# Editing a minibinder against D,D-heptose 1,7-bisphosphate phosphatase

The target is D,D-heptose 1,7-bisphosphate phosphatase from the Terrabacteria group: MLYIFDLDDTLISSYMRNPGRVYDEWHVLPRRRERLAELLQEGHTIGIATNQAGVAFGHVTEVQVEAKIAAALLALGLPEDTPYEACYGHERGRLKEYRGKPRIICRKPSGHMIRELMARFPQATATGVVYVGDRPEDQAAAEDAGVQFRWAEDFFAEPMTLDAG

The starting binder: MPNFSPEARERLRRLRERVEARRREAIARGERPRELSRLPTSDDVRELYRIARANGELPEIESAADVVALLR

Predicted structure:
């Protein structure tokens, strides 16, 4: 299957919750490394779809987002070439370049990024894709793309031994 | 530090020098240190990944700070 994950507050802590809001202050959330390793060992494919509107608001650059994602992949134990889509646009952003089309069409709750990731895998069908996220716009993006949605809290809290009644 | 081979240690040393040189050049251009990402470029991080995988041992990394520490 193809498992697509949101990044902030799904796999790593969000810098928006830290004092000072330092972009490069994050850590891997509990169980994420182990669960992702299990998915890879079982032969599944992993992708990431993330809203990064900090670019549109001038808080960070696209280069800084690329560096953060590369570092997160390393910290999560994911392949360096793990496919991802990052959406930098926001209609209310400070930077004119990022306020309009085509920069904003990818932003969740649109399923655009999920569809782009699916297109990279010729065998991916809607029934073979799961989107995991932590916010209402994640659920809406999955619905728009026609794929299954799982809440991150539930997905990562379900060790296989808990269901072994 | 991970148990890197002599070859991996030399590659890491060269990578660290490149990262530091780039930071010094940005500061010399008048870029403020606080406005710079503490992380290196994505290419630098990918090179770190490749060094670790070629060595056969990935370090334990749980945070942005751990990545920075490996490149400092």
């Amino acid at each position: 299957m193809l498992y697509i994950f949101d990044l902030d507050d799904t796999l790593i802590s969000s810098y928006m919750r830290n004092p000072g809001r330092v972009y490069d202050e994050w850590h891997v959330l509990p169980r994420r490394r182990e669960r992702l390793a299990e998915l890879l060992q079982e032969g599944h494919t992993i992708g990431i779809a993330t809203n990064q509107a900090g670019v549109a608001f001038g808080h960070v650059t696209e280069v800084q987002v690329e560096a953060k994602i590369a570092a997160a992949l390393l910290a999560l134990g994911l392949p360096e070439d793990t496919p991802y889509e990052a959406c930098y646009g926001h209609e209310r952003g400070r930077l004119k370049e990022y306020r309009g089309k085509p920069r904003i069409i990818c932003r969740k709750p649109s399923g655009h990024m999920i569809r782009e990731l699916m297109a990279r895998f010729p065998q991916a069908t809607a029934t073979g894709v799961v989107y995991v996220g932590d916010r209402p716009e994640d659920q809406a993006a999955a619905e728009d793309a026609g794929v299954q949605f799982r809440w991150a809290e539930d997905f990562f809290a379900e060790p296989m031994t808990l269901d072994a009644g | 530090m991970p148990n890197f081979s002599p070859e991996a240690r030399e590659r890491l040393r060269r990578l660290r020098e490149r990262v530091e040189a780039r930071r010094r050049e940005a500061i010399a251009r008048g870029e403020r240190p606080r406005e710079l990402s503490r992380l290196p470029t994505s290419d630098d991080v990918r090179e770190l990944y490749r060094i670790a995988r070629a060595n056969g041992e990935l370090p334990e990394i749980e945070s942005a700070a751990d990545v920075v520490a490996l490149l400092r």

All structures and binding effects here are computed predictions, so they may be mistaken.

1. E62H changed a binder loop residue whose backbone hydrogen-bonded to that of the target's V28. Predicted affinity rose, and this variant became the parent. Histidine kept the same bond, which needs no particular side chain, so the contacts don't explain the gain.

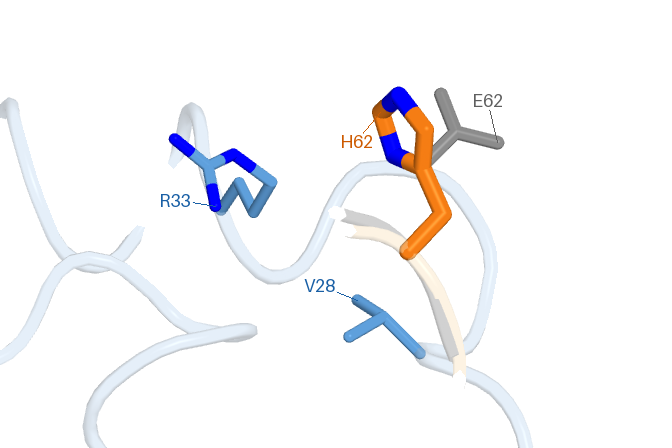
E62H near the target's V28 and R33, with the old side chain gray, the new one orange and target residues blue. Here and below, any dashes link polar atoms that lie close in one sampled model; a bond that most other predictions lack is treated as absent in the text.

2. L39I and Y49K came together. The binder's loop residue L39 lay against the target's D24, A67, K68 and A71, while Y49, in helix 2, covered L74, L78, P79 and E80 and hydrogen-bonded to the L78 backbone. The variant ranked far lower and was dropped. It could not be placed reliably on the target, and neither edit can be blamed alone.

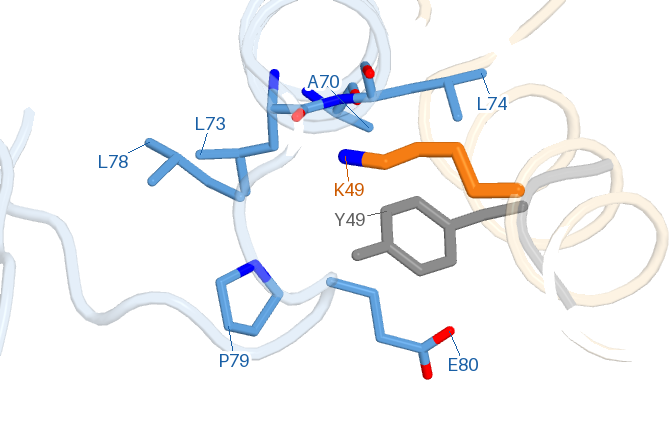
Y49K, overlaid on the earlier design's pose, near the target's L74, L78, P79 and E80.

3. L39Y alone replaced the leucine lying between the target's D24 and the helix carrying A67 and A71. Predicted affinity fell, so the parent stayed. Tyrosine found no lasting contact, and the binder's S37 and R38 lost their hydrogen bonds to D24. The ring probably did not fit the leucine's space.

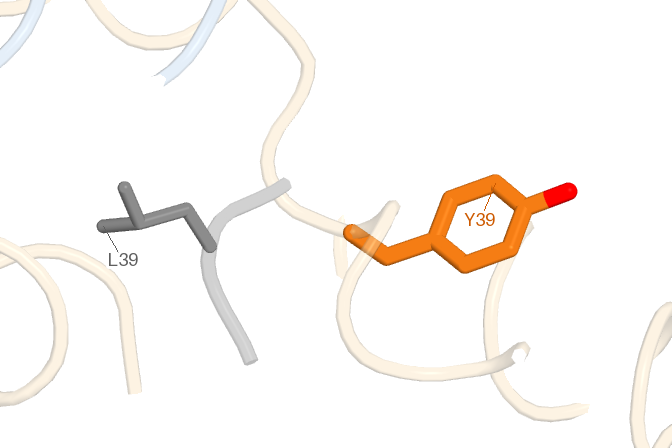
L39Y, with the old binder overlaid on the new pose and no target residue near enough to draw.

4. L36N edited a binder loop residue that had no consistent hold on the target. This variant ranked higher and became the parent. Asparagine touched the target's Y23 and hydrogen-bonded to the H59 backbone, although the binder's S37 lost its bond to D24. A polar side chain may suit this exposed backbone better than leucine.

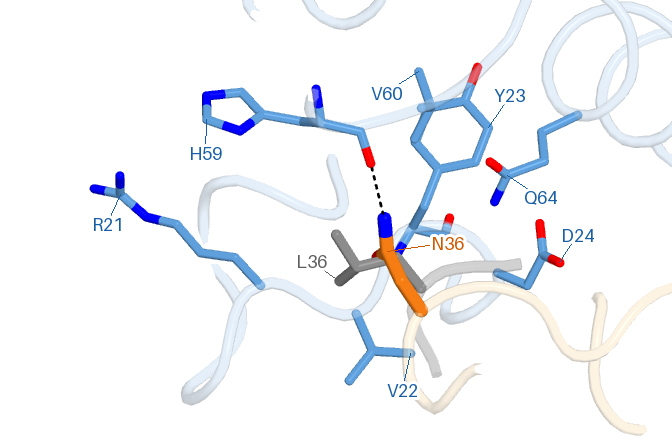
L36N among target residues including Y23, D24 and H59.

5. V45L and Y49L both changed the binder's helix 2, where V45 met the target's A70 and A71 and Y49 reached from L74 to E80. The pair ranked lower and was set aside. L45 added contact with L74, but L49 lost P79 and the L78 hydrogen bond. Losing tyrosine's reach may have outweighed the gains, which included a salt bridge from the binder's R53 to E80, though neither edit was isolated here.

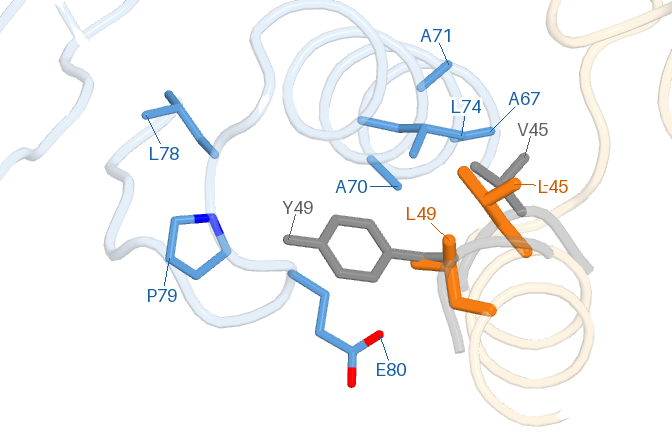
V45L and Y49L beside the target's A70, A71, L74, L78, P79 and E80.

6. L39F replaced the binder leucine, which now also made a backbone hydrogen bond to the target's D24. Predicted affinity fell sharply, and the edit was discarded. Phenylalanine made no stable contact, and the binder's N36 and R38 lost bonds to H59 and D24. This suggests that tyrosine's trouble lay in its ring rather than its hydroxyl.

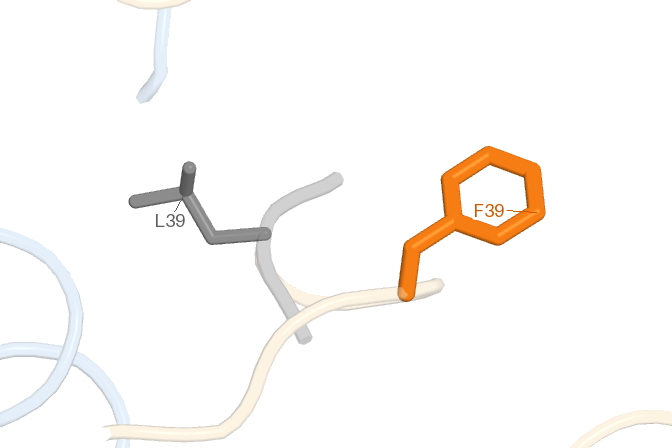
L39F, with the old binder superimposed on the new pose and no target residue in range.

7. N36D put a charge on the binder residue that touched the target's Y23 and bonded to the H59 backbone. It ranked lower, so asparagine stayed. Aspartate touched V22 and paired its backbone with Y23 and D24, but lost the H59 bond. Its side chain cannot donate a hydrogen bond as an amide can, which may have contributed.

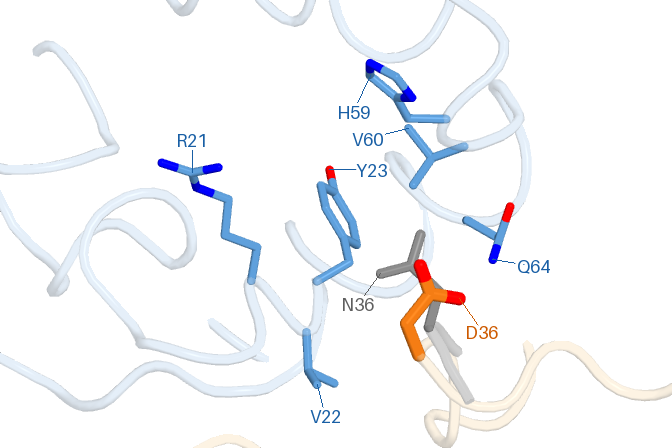
N36D near the target's V22, Y23 and H59.

8. S42A and V45I changed binder helix 2 residues that faced the target's E66 and its A70 and A71, respectively. Predicted affinity rose, and both edits passed into the parent. A42 still touched E66, and I45 extended to A67, while the binder's L39 let go of K68. Isoleucine may cover the alanine patch more fully and alanine may steady the helix, but the credit cannot be divided.

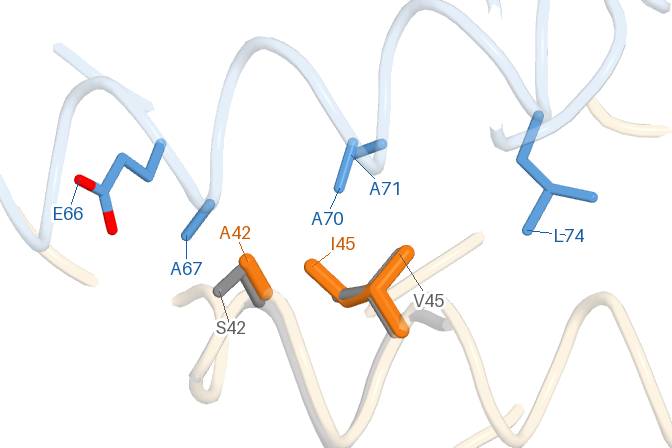
S42A and V45I against the target's E66, A67, A70 and A71.

9. L39H swapped out the binder leucine resting on the target's D24, A67 and A71. The variant ranked far lower and was not kept. Histidine hydrogen-bonded to D24 but left both alanines, and the binder's N36 and R38 lost their bonds to D24. A polar ring seems a poor substitute on this nonpolar patch.

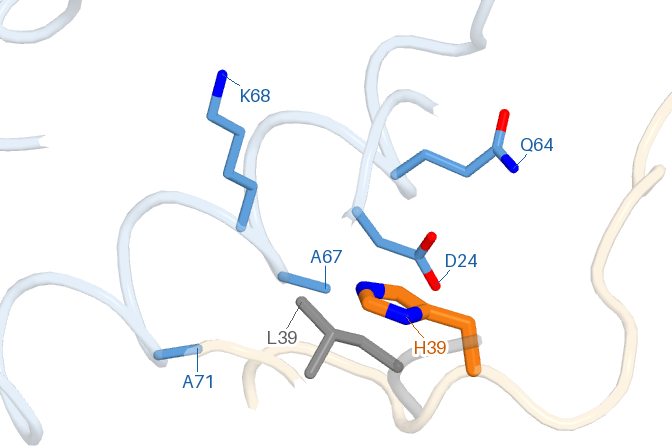
L39H near the target's D24, A67, K68 and A71.

10. A64I enlarged a residue in the binder's helix 3 that touched the target's D24 and W26 and paired its backbone with W26. Predicted affinity dropped steeply, leaving the parent in place. Isoleucine kept those contacts, while the binder's N36 lost a backbone bond to D24. Crowding is plausible, though the contacts barely account for so large a fall.

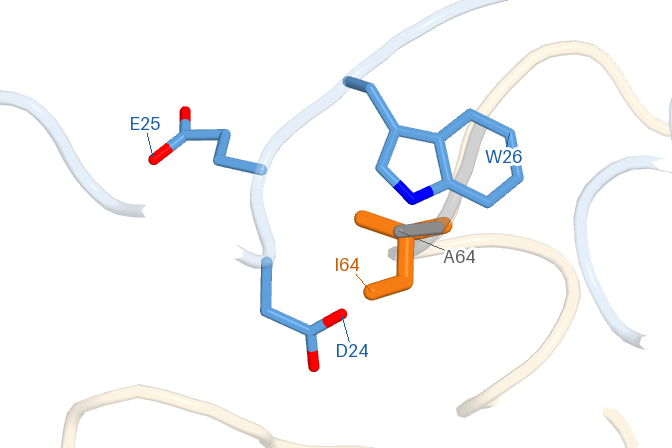
A64I beside the target's D24, E25 and W26.

11. N36E replaced the binder asparagine bonded to the backbones of the target's D24 and H59. The ranking hardly moved, and the parent stayed. Glutamate had no lasting contact, and the binder's R38 lost its D24 bond and E25 salt bridge, while R38 gained Q64 and L39 regained K68. These gains may have compensated, so the H59 bond appears dispensable, and charge alone doesn't explain aspartate's result.

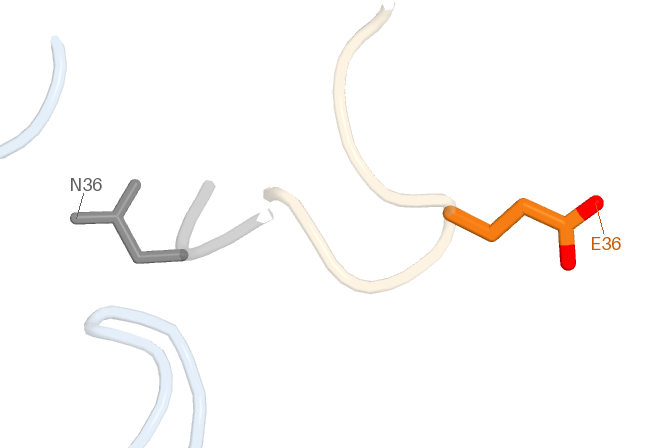
N36E, with the old binder overlaid on the new pose and no target residue close enough to show.

12. P40K changed a binder loop proline that only grazed the target's A67. It ranked much lower and was dropped. Lysine also just brushed A67, but the binder's N36 and R38 lost their hydrogen bonds to the target. Proline's rigid backbone probably held this loop in shape.

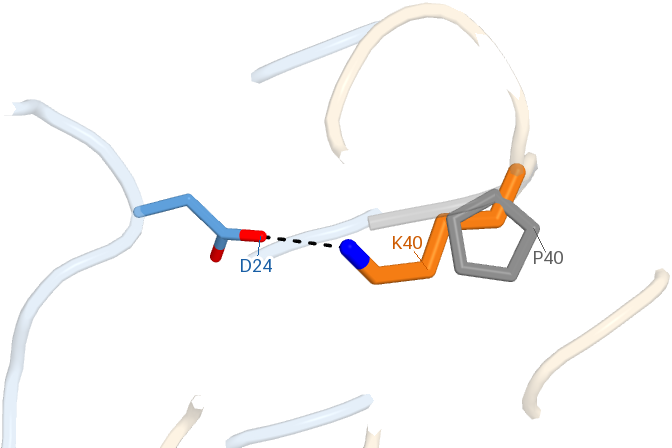
P40K with the target's D24.

13. S37N edited a binder loop serine that touched and hydrogen-bonded to the target's Q64. Predicted affinity was about unchanged, and serine was retained. Asparagine still touched Q64, while the binder's N36 traded its backbone bond to D24 for one to Q64 and R38 lost its E25 salt bridge. Either small polar residue seems acceptable here.

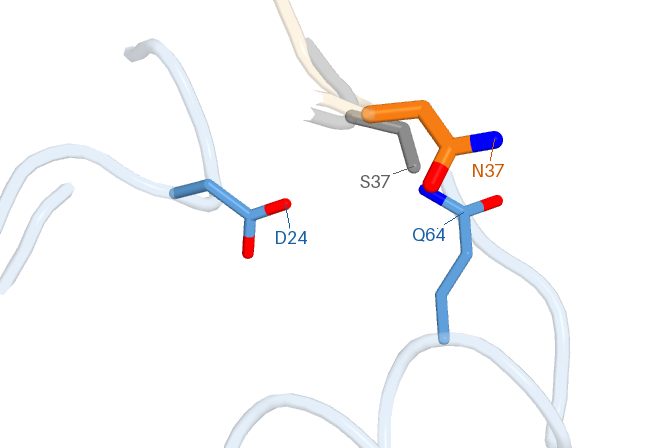
S37N near the target's D24 and Q64.

14. A64V made a smaller addition to the binder alanine against the target's D24 and W26. The variant ranked far lower and was discarded. Valine preserved the local contacts, but the binder's V67 lost the target's A71. Like isoleucine, valine branches next to the backbone, which may crowd this close approach or strain the helix.

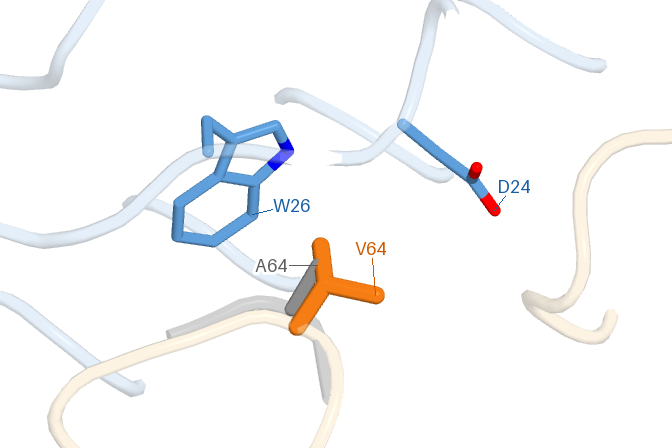
A64V beside the target's D24 and W26.

15. L39Y was tried again, now in the parent carrying N36, A42 and I45, where the leucine touched the target's D24, A67 and A71. Predicted affinity fell a long way, and leucine stayed. Tyrosine again made no steady contact, and the binder's N36 lost both hydrogen bonds. A new salt bridge from the binder's R38 to D24 evidently could not offset the displaced loop.

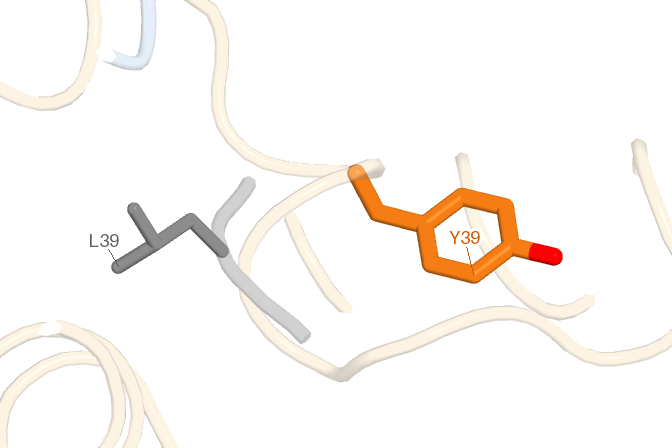
L39Y, with the old binder superimposed on the new pose and no target residue within drawing distance.

16. R53M changed a residue in the binder's helix 2 that had no regular contact with the target. It ranked level with the parent, which was kept. Methionine found no partner either, so this position probably contributes little to the interface.

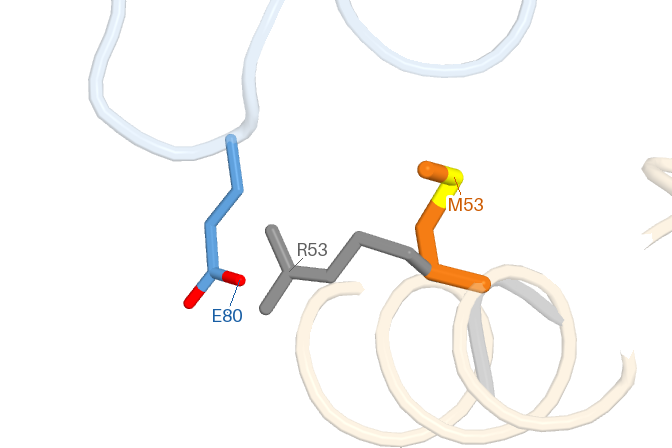
R53M and the target's E80.

17. L39V shortened the binder side chain spanning the target's D24, A67 and A71. Predicted affinity fell heavily, and the edit was left behind. Valine made no persistent contact, and the binder's N36 and R38 lost their hydrogen bonds. Since rings had also fared poorly, the site seems to need leucine's length and shape, beyond mere hydrophobicity.

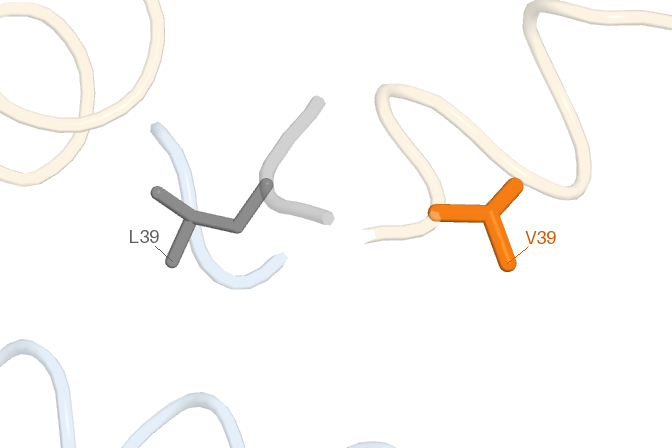
L39V, with the old binder overlaid on the new pose and no target residue nearby to draw.

18. Y49L, this time alone, replaced the binder tyrosine that lay over the target's L74, P79 and E80 and bonded to the L78 backbone. The variant ranked far lower, and the parent stood. Leucine touched only E80, while the binder's L48 lost L74 and R50 no longer rested against E80. Tyrosine's broad ring and hydroxyl probably anchor this end of the helix.

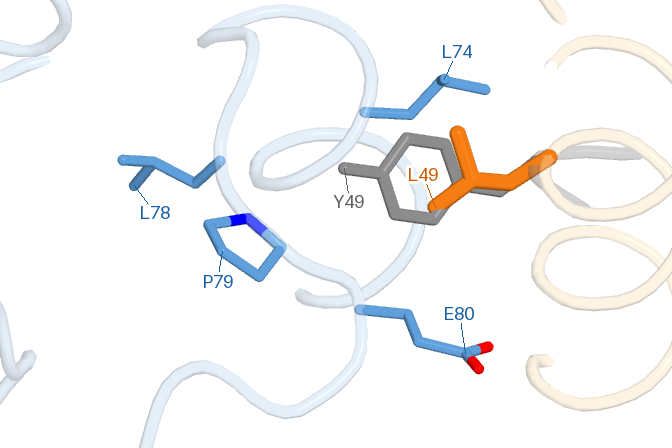
Y49L near the target's L74, L78, P79 and E80.

The best design was variant 8, carrying L36N, S42A, V45I and E62H. It ranked far higher than the start, with a confidently predicted interface: MPNFSPEARERLRRLRERVEARRREAIARGERPRENSRLPTADDIRELYRIARANGELPEIHSAADVVALLR

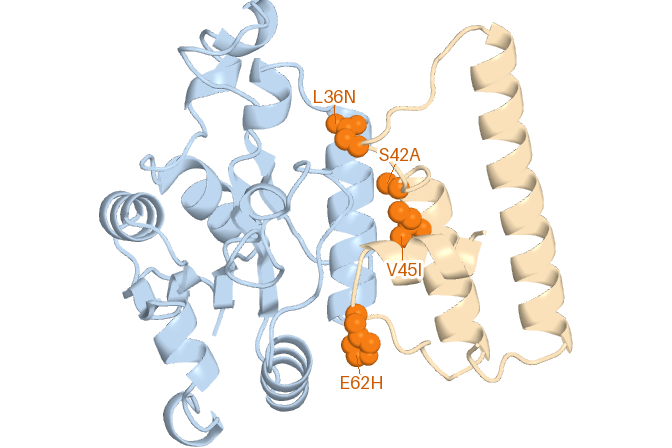
The final complex, with the target pale blue, the binder pale orange and side chains that differ from the start as orange spheres.

The predictions favor a binder that covers the target's nonpolar A67, A70, A71 and L74 with well-fitted side chains. That means leucine at binder position 39 and, as a pair, alanine at 42 and isoleucine at 45. Tyrosine at 49 extends the cover to P79 and bonds to the L78 backbone, beside a salt bridge from the binder's R50 to E80.

Along the target's loop from D24 to V28, the predictions favor close backbone hydrogen bonding, with alanine at binder position 64 and proline at 40, apparently to shape the binder's own loop. Asparagine suits 36, though glutamate did about as well, and histidine is preferred to glutamate at 62 for unclear reasons. Positions 37 and 53 each tolerated a substitution. The edits to avoid are rings or valine at 39, valine or isoleucine at 64, aspartate at 36, lysine at 40 and leucine at 49.